A helical face that mixes exposed hydrocarbon with charge poses an awkward chemical problem: a binder has to cover the greasy side chains without stranding the charged ones away from water. That is the situation at this site on a bacterial TNase-like domain-containing protein, and the binder is an 80-residue helical miniprotein. Every structure and outcome here is a computed view of the interface, and none is a laboratory measurement.

The target sequence is MYEYKAKIIEVYDGDTFTFEVDLGFSITVKEKIRLAGINTPEVRGKSKLEGIVVRDYVRDIILGKEVTIQVFKKGKFGRYIAYVFFDASFMTNGEEGIPCNLTEHLLEKNYGVEFMSDRF

The starting binder is SEYERLLAELAAAGNTQELYGVLHPLLQLIKKEKSKAMRIDVLSRIEAIAKQLAKEAKTEDAKRKYAFMAEVVQETIESQ

Computed backbone of the complex, before any changes:
Amino acid sequence: MYEYKAKIIEVYDGDTFTFEVDLGFSITVKEKIRLAGINTPEVRGKSKLEGIVVRDYVRDIILGKEVTIQVFKKGKFGRYIAYVFFDASFMTNGEEGIPCNLTEHLLEKNYGVEFMSDRF
Amino acid sequence: SEYERLLAELAAAGNTQELYGVLHPLLQLIKKEKSKAMRIDVLSRIEAIAKQLAKEAKTEDAKRKYAFMAEVVQETIESQ
Repeated sequence: MYEYKAKIIEVYDGDTFTFEVDLGFSITVKEKIRLAGINTPEVRGKSKLEGIVVRDYVRDIILGKEVTIQVFKKGKFGRYIAYVFFDASFMTNGEEGIPCNLTEHLLEKNYGVEFMSDRF
Repeated sequence: SEYERLLAELAAAGNTQELYGVLHPLLQLIKKEKSKAMRIDVLSRIEAIAKQLAKEAKTEDAKRKYAFMAEVVQETIESQ
């Protein structure tokens, strides 16, 4: 499992993002994350309204911000399967620098369901 | 009723994070509602609230978010 400091530059829905790492020397890496352990409502079709509510919530807390990414593996579809840890100080009423697991946070708010992909 | 309580909280939302926090449980109730007429009634009231919040919004960012939400709610009403 590898950890990276990265900036979230796109949030497509509640569980799919693009992160950016600047390696220096005019090199920037941009890769997609599939958030591990959760399935959030789709932003299309019958669940569109619910999906947009969850997506916009996630955008407000991580978009444009530096996060810590714990990568398990790169999936078959060119996305990293990863946990995301964000600074939740706005919710802890003055406790700074306490990382929050985004998957656990969204599950606690009932914004998605536990997802058990690729295991038997 | 729980609908009326949540609708009142939604109307009193002071920012988009408060809006999402009230809207999500309200949508869960609507999802379980078997009456089409009731689903449309509650969704219509959500749309009206979102439009009013857009009118009252103090930033262009909040205004755009509230207005977009009203549009998505209207689409959802049409799909009932």

The binder lays helices 2 and 4 against the target's stretch from K48 to I61. Each step edits the parent sequence, meaning the best binder so far, and is judged against it.

If I had to sum up the prediction for the first edit, E75R, it'd be much worse. On helix 4, E75 forms a salt bridge with target K48, and with arginine there the binder has no reliable placement. Turning an attraction into a repulsion is the likely cause.

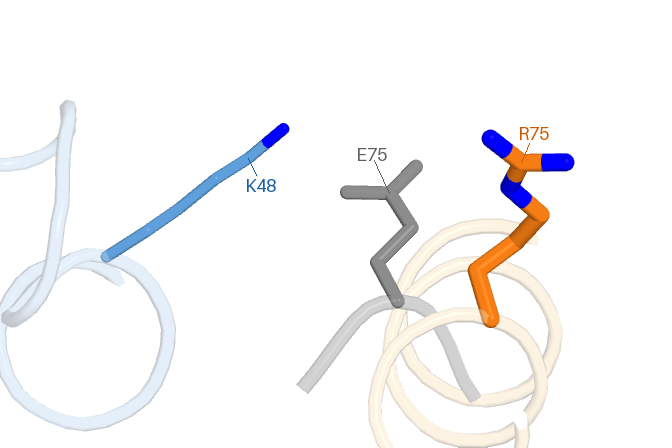
E75R beside target K48, overlaid on the parent's pose, with the old side chain gray, the new one orange and the target blue. These views use one predicted model apiece and draw its polar contacts as dashes; the text follows the consensus of the predictions, so the two can differ.

Here Y20L, on helix 2, sharply lowers predicted binding. The tyrosine lies against target D56 and Y57, whereas the leucine variant finds no dependable binding mode. I suspect leucine lacks the reach and flat face to cover that patch.

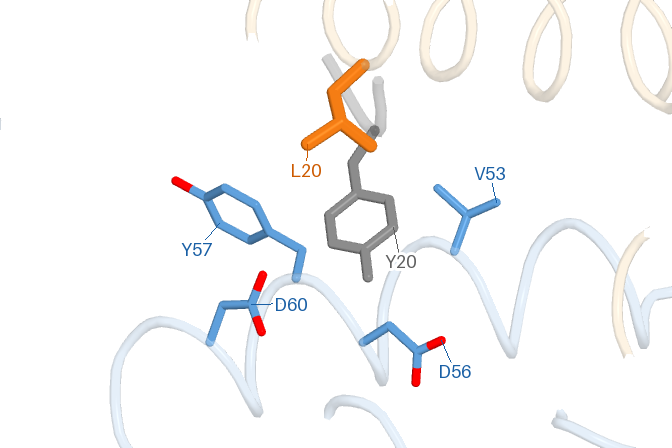
Y20L overlaid on the parent's pose, with target V53, D56, Y57 and D60.

There is reason to expect that Y20R makes binding neither stronger nor weaker. Arginine keeps the contact with target D56 and bridges to D60, while binder T16 and K65 lose D60 and binder Q17 loses Y57. It looks like an even trade, and the parent keeps its tyrosine.

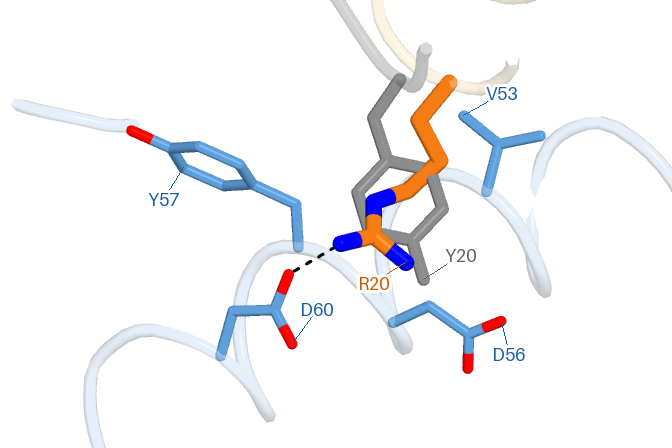
Y20R with target V53, D56, Y57 and D60.

With K31F and K65E together, the binder is expected to bind less tightly. Both lysines form salt bridges, K31 on helix 2 with target E50 and K65 on helix 4 with target D60. The variant gives up both positive charges and its position becomes uncertain, but I can't apportion the blame.

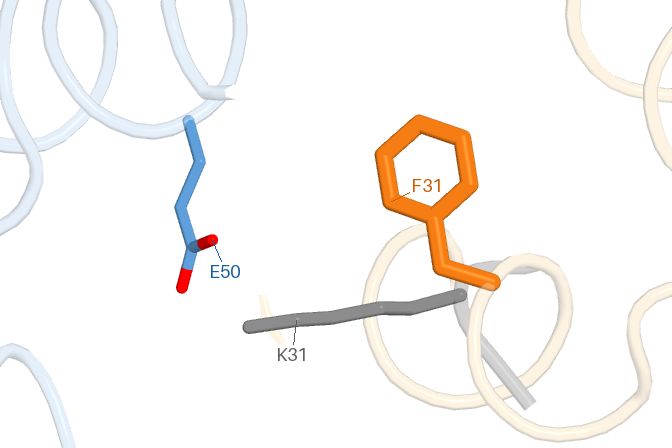
K31F overlaid on the parent's pose, beside target E50.

In a word, the prediction for F68I is neutral. The ring on helix 4 rests against target I52, and isoleucine makes no lasting contact. Other contacts shuffle, with binder Y20 gaining a hydrogen bond to target D56 and binder M69 leaving target V53. The ring seems dispensable, though the parent retains it.

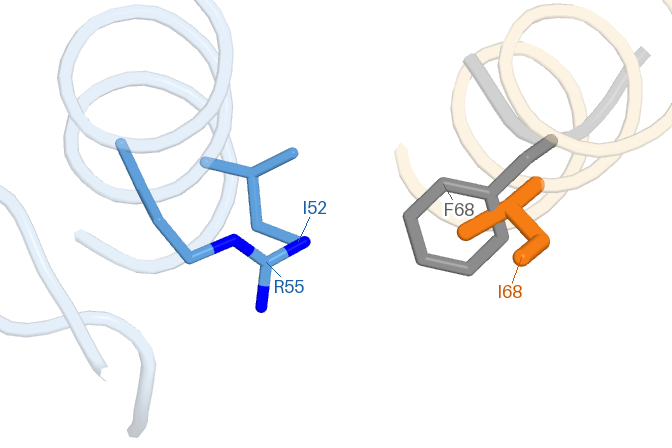
F68I with target I52 and R55.

Next door, M69S greatly lowers predicted binding. Methionine reaches target V53, and the serine variant cannot be placed with confidence. A small polar side chain probably leaves that hydrophobic surface poorly covered.

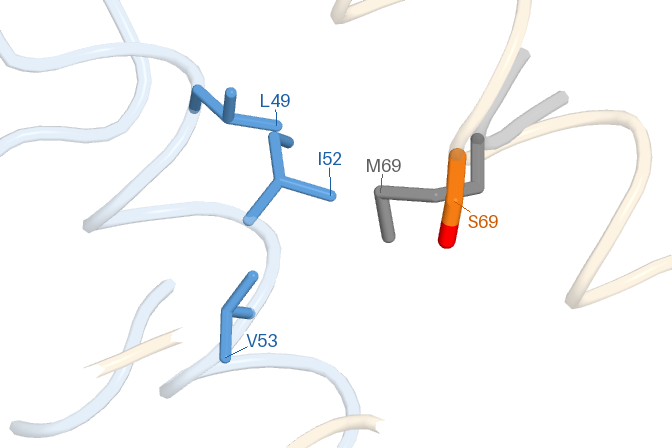
M69S with target L49, I52 and V53.

There is reason to expect that A13T makes binding much stronger, and it enters the parent sequence. Neither residue keeps any contact with the target, so the contacts don't explain the gain. Position 13 lies in the loop before helix 2, and an effect on the binder's own shape is only a guess.

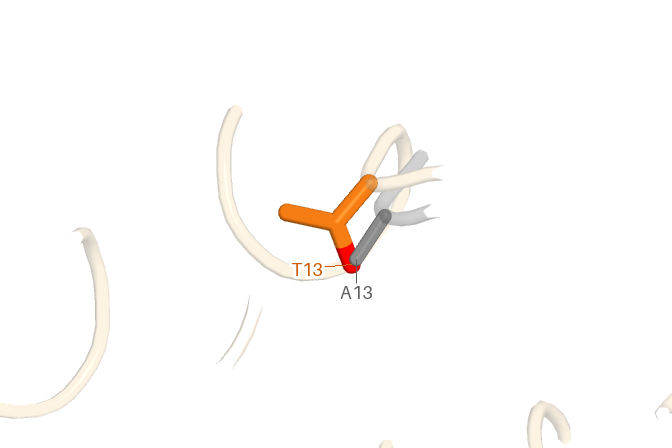
A13T, with no target residue near enough to draw.

With Y20N and Q28K, both on helix 2, the binder is expected to bind far less tightly. The parent's Y20 now spans target V53, D56 and Y57, but asparagine keeps only V53. K28 swaps glutamine's hydrogen bond to target E50 for a salt bridge and also reaches target N110, while binder T16, K65 and M69 lose their partners. I suspect the missing ring, though the edits aren't separated.

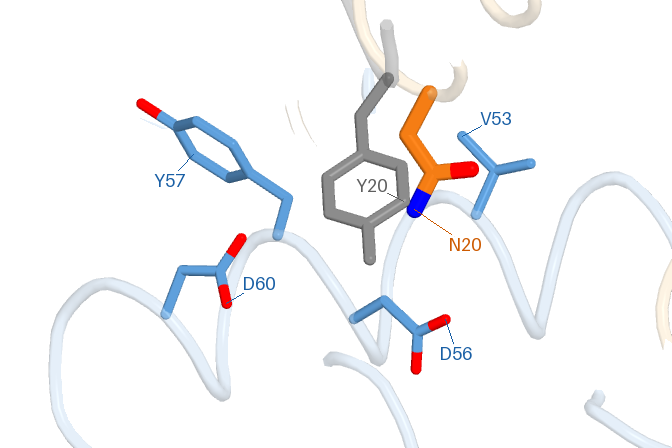
Y20N with target V53, D56, Y57 and D60.

I'd sum up the prediction for I30L as much worse. This helix 2 isoleucine has no persistent target contact, yet moving its branch point leaves the complex ill-defined. The interface offers no explanation; perhaps the binder's own packing suffers.

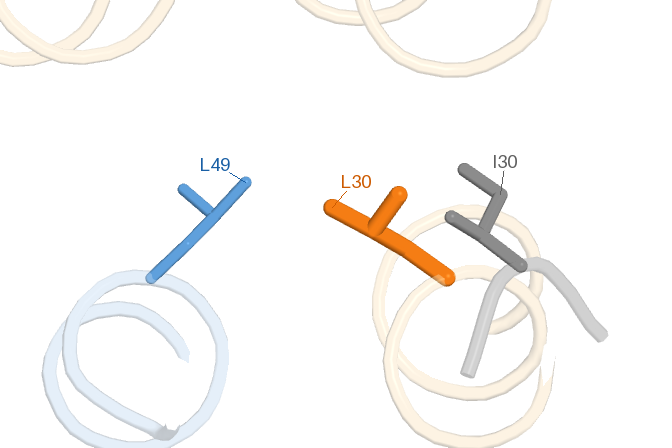
I30L overlaid on the parent's pose, near target L49.

Here Y20K cuts predicted binding severely. The ring's contacts with target V53, D56 and Y57 give way to no trustworthy arrangement. Arginine was tolerated, albeit in the earlier parent, so positive charge alone seems insufficient: its flat guanidinium may imitate a ring as lysine's amine cannot.

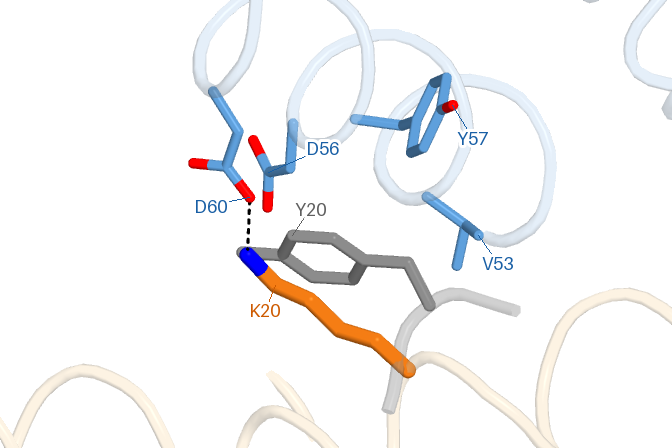
Y20K with target V53, D56, Y57 and D60.

We can expect Q17L with M69E to make binding much weaker. In the parent, Q17 on helix 2 touches target Y57 and D60, and M69 covers target V53; the variant has no settled position. A carboxylate against valine is my suspect, consistent with the serine result, though this step cannot isolate it.

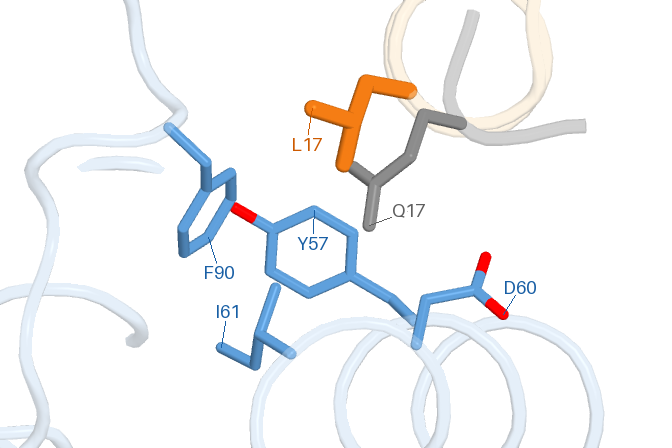
Q17L, paired here with M69E, with target Y57, D60, I61 and F90.

With Q17L and A67E, the binder is expected to bind more tightly, and both edits join the parent sequence. Leucine keeps target Y57, adds I61 and makes a backbone hydrogen bond to D60. Binder Y20 also reaches target D60, binder L27 reaches V53, and binder H24 now hydrogen-bonds to E50. Position 67, on helix 4, stays clear of the target. Better hydrophobic packing at 17 is plausible, but the credit belongs to the pair.

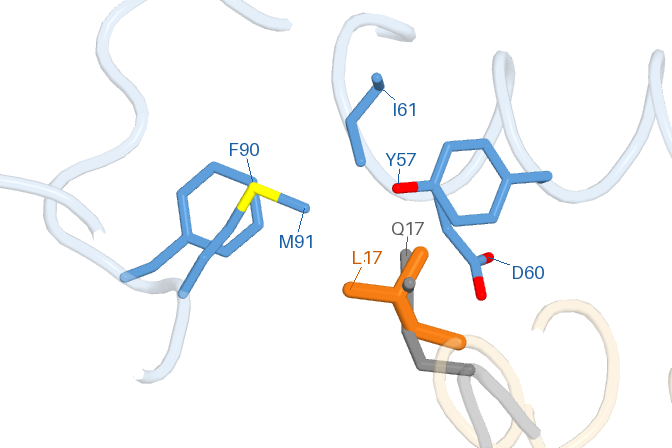
Q17L, paired here with A67E, with target Y57, D60, I61, F90 and M91.

My one word for the predicted effect of L27V with K31N would be neutral. Valine keeps target L49 and E50 but loses V53, and asparagine only grazes E50 where lysine formed a salt bridge. This end of helix 2 apparently has some slack. Neither edit is kept.

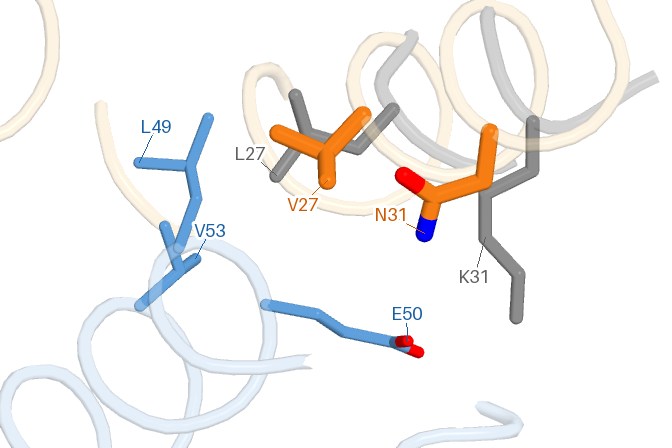
L27V and K31N with target L49, E50 and V53.

Here T16I with K65M lowers predicted binding steeply. Both original residues engage target D60, T16 from helix 2 by a hydrogen bond and K65 by a salt bridge. Their nonpolar replacements can do neither, and no convincing complex emerges. The carboxylate probably needs polar partners, though either edit could dominate.

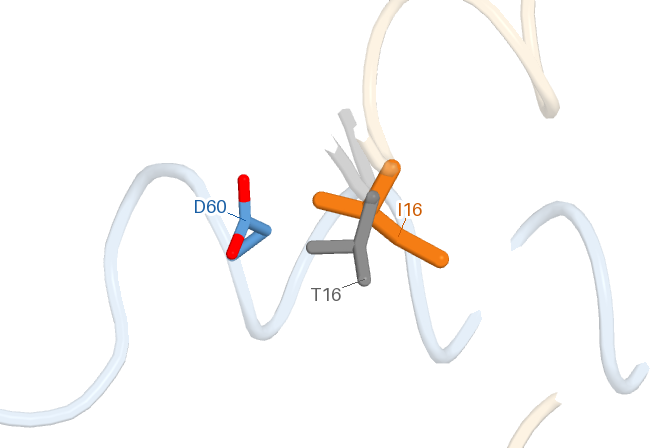
T16I beside target D60.

There is reason to expect that L17F with Q28R makes binding weaker. Phenylalanine keeps leucine's partners and extends to target F90 and M91, while arginine turns the hydrogen bond with target E50 into a salt bridge. These richer contacts don't explain the loss, and I can't assign it to either edit.

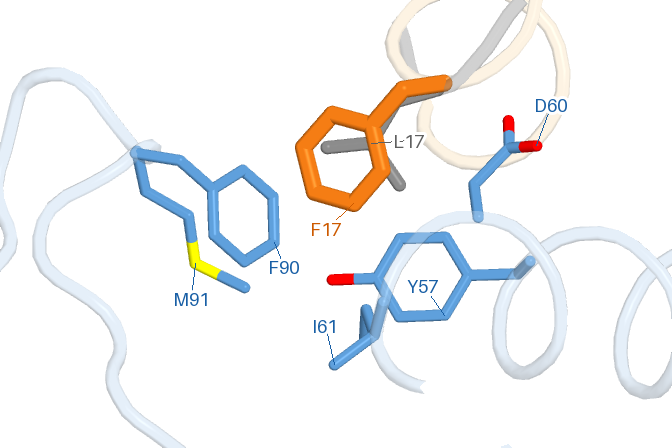
L17F with target Y57, D60, I61, F90 and M91.

With Y20T, the binder is expected to bind far less tightly. Threonine touches target V53, Y57 and Y111 but loses D56 and D60, and binder L17 slips off target I61 while binder H24 loses its hydrogen bond to E50. A short side chain seems unable to span this patch, and its neighbors shift too.

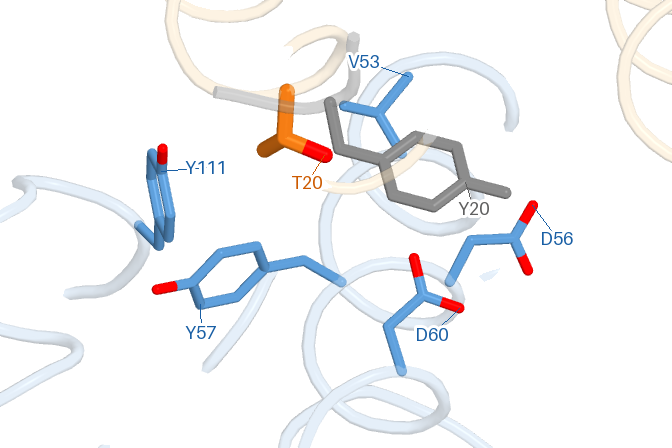
Y20T with target V53, D56, Y57, D60 and Y111.

In a word, F68R is predicted to be neutral. It gives up the contact with target I52 and puts a positive charge near target K48, at no evident cost. A flexible side chain may be able to keep that charge solvated. The parent stays as it is.

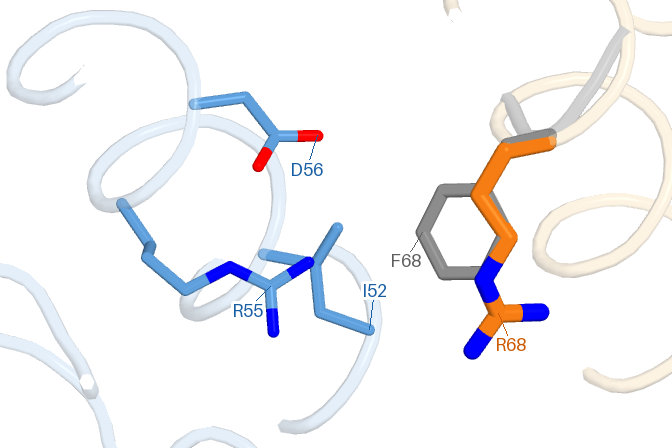
F68R with target I52, R55 and D56.

The best design overall carries A13T, Q17L and A67E. It has a confidently modelled interface and is predicted to bind far better than the start.

Its sequence is SEYERLLAELAATGNTLELYGVLHPLLQLIKKEKSKAMRIDVLSRIEAIAKQLAKEAKTEDAKRKYEFMAEVVQETIESQ

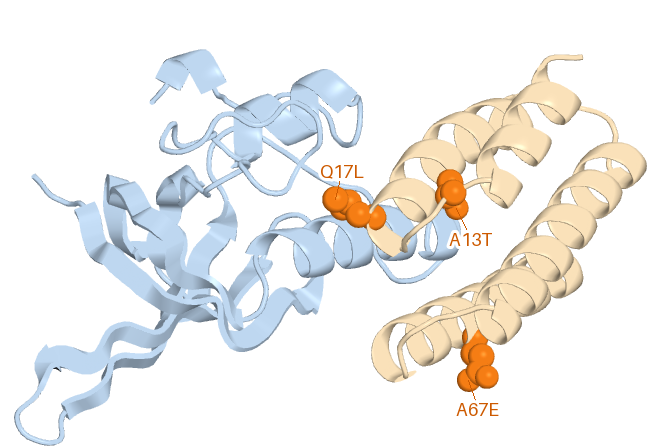
The final complex, with the target pale blue, the binder pale orange and the side chains changed from the start as orange spheres.

For this target, the predictions favor hydrophobic cover bordered by matched polar groups. Binder position 20 wants a long side chain with a flat end, tyrosine or arginine, over target D56 and its neighbors; leucine, lysine, threonine and probably asparagine are to be avoided. Methionine suits 69, against target V53, where polar replacements fare badly. Binder L23, L27, V72, V73 and T76 complete the cover of target L49, I52 and V53, though only 27 was varied. Leucine at 17 fits target Y57 and I61 and is favored together with E67.

Around that core, the predictions favor keeping an acid at 75 opposite target K48, and polar partners such as T16 and K65 for target D60. Binder H24, Q28 and K31 attend target E50, but neither variant adding a positive charge at 28 helps. Position 68 is forgiving, as are 27 and 31 to the modest changes tried. Away from the contacts, threonine is favored at 13 and isoleucine over leucine at 30, for reasons the interface doesn't reveal.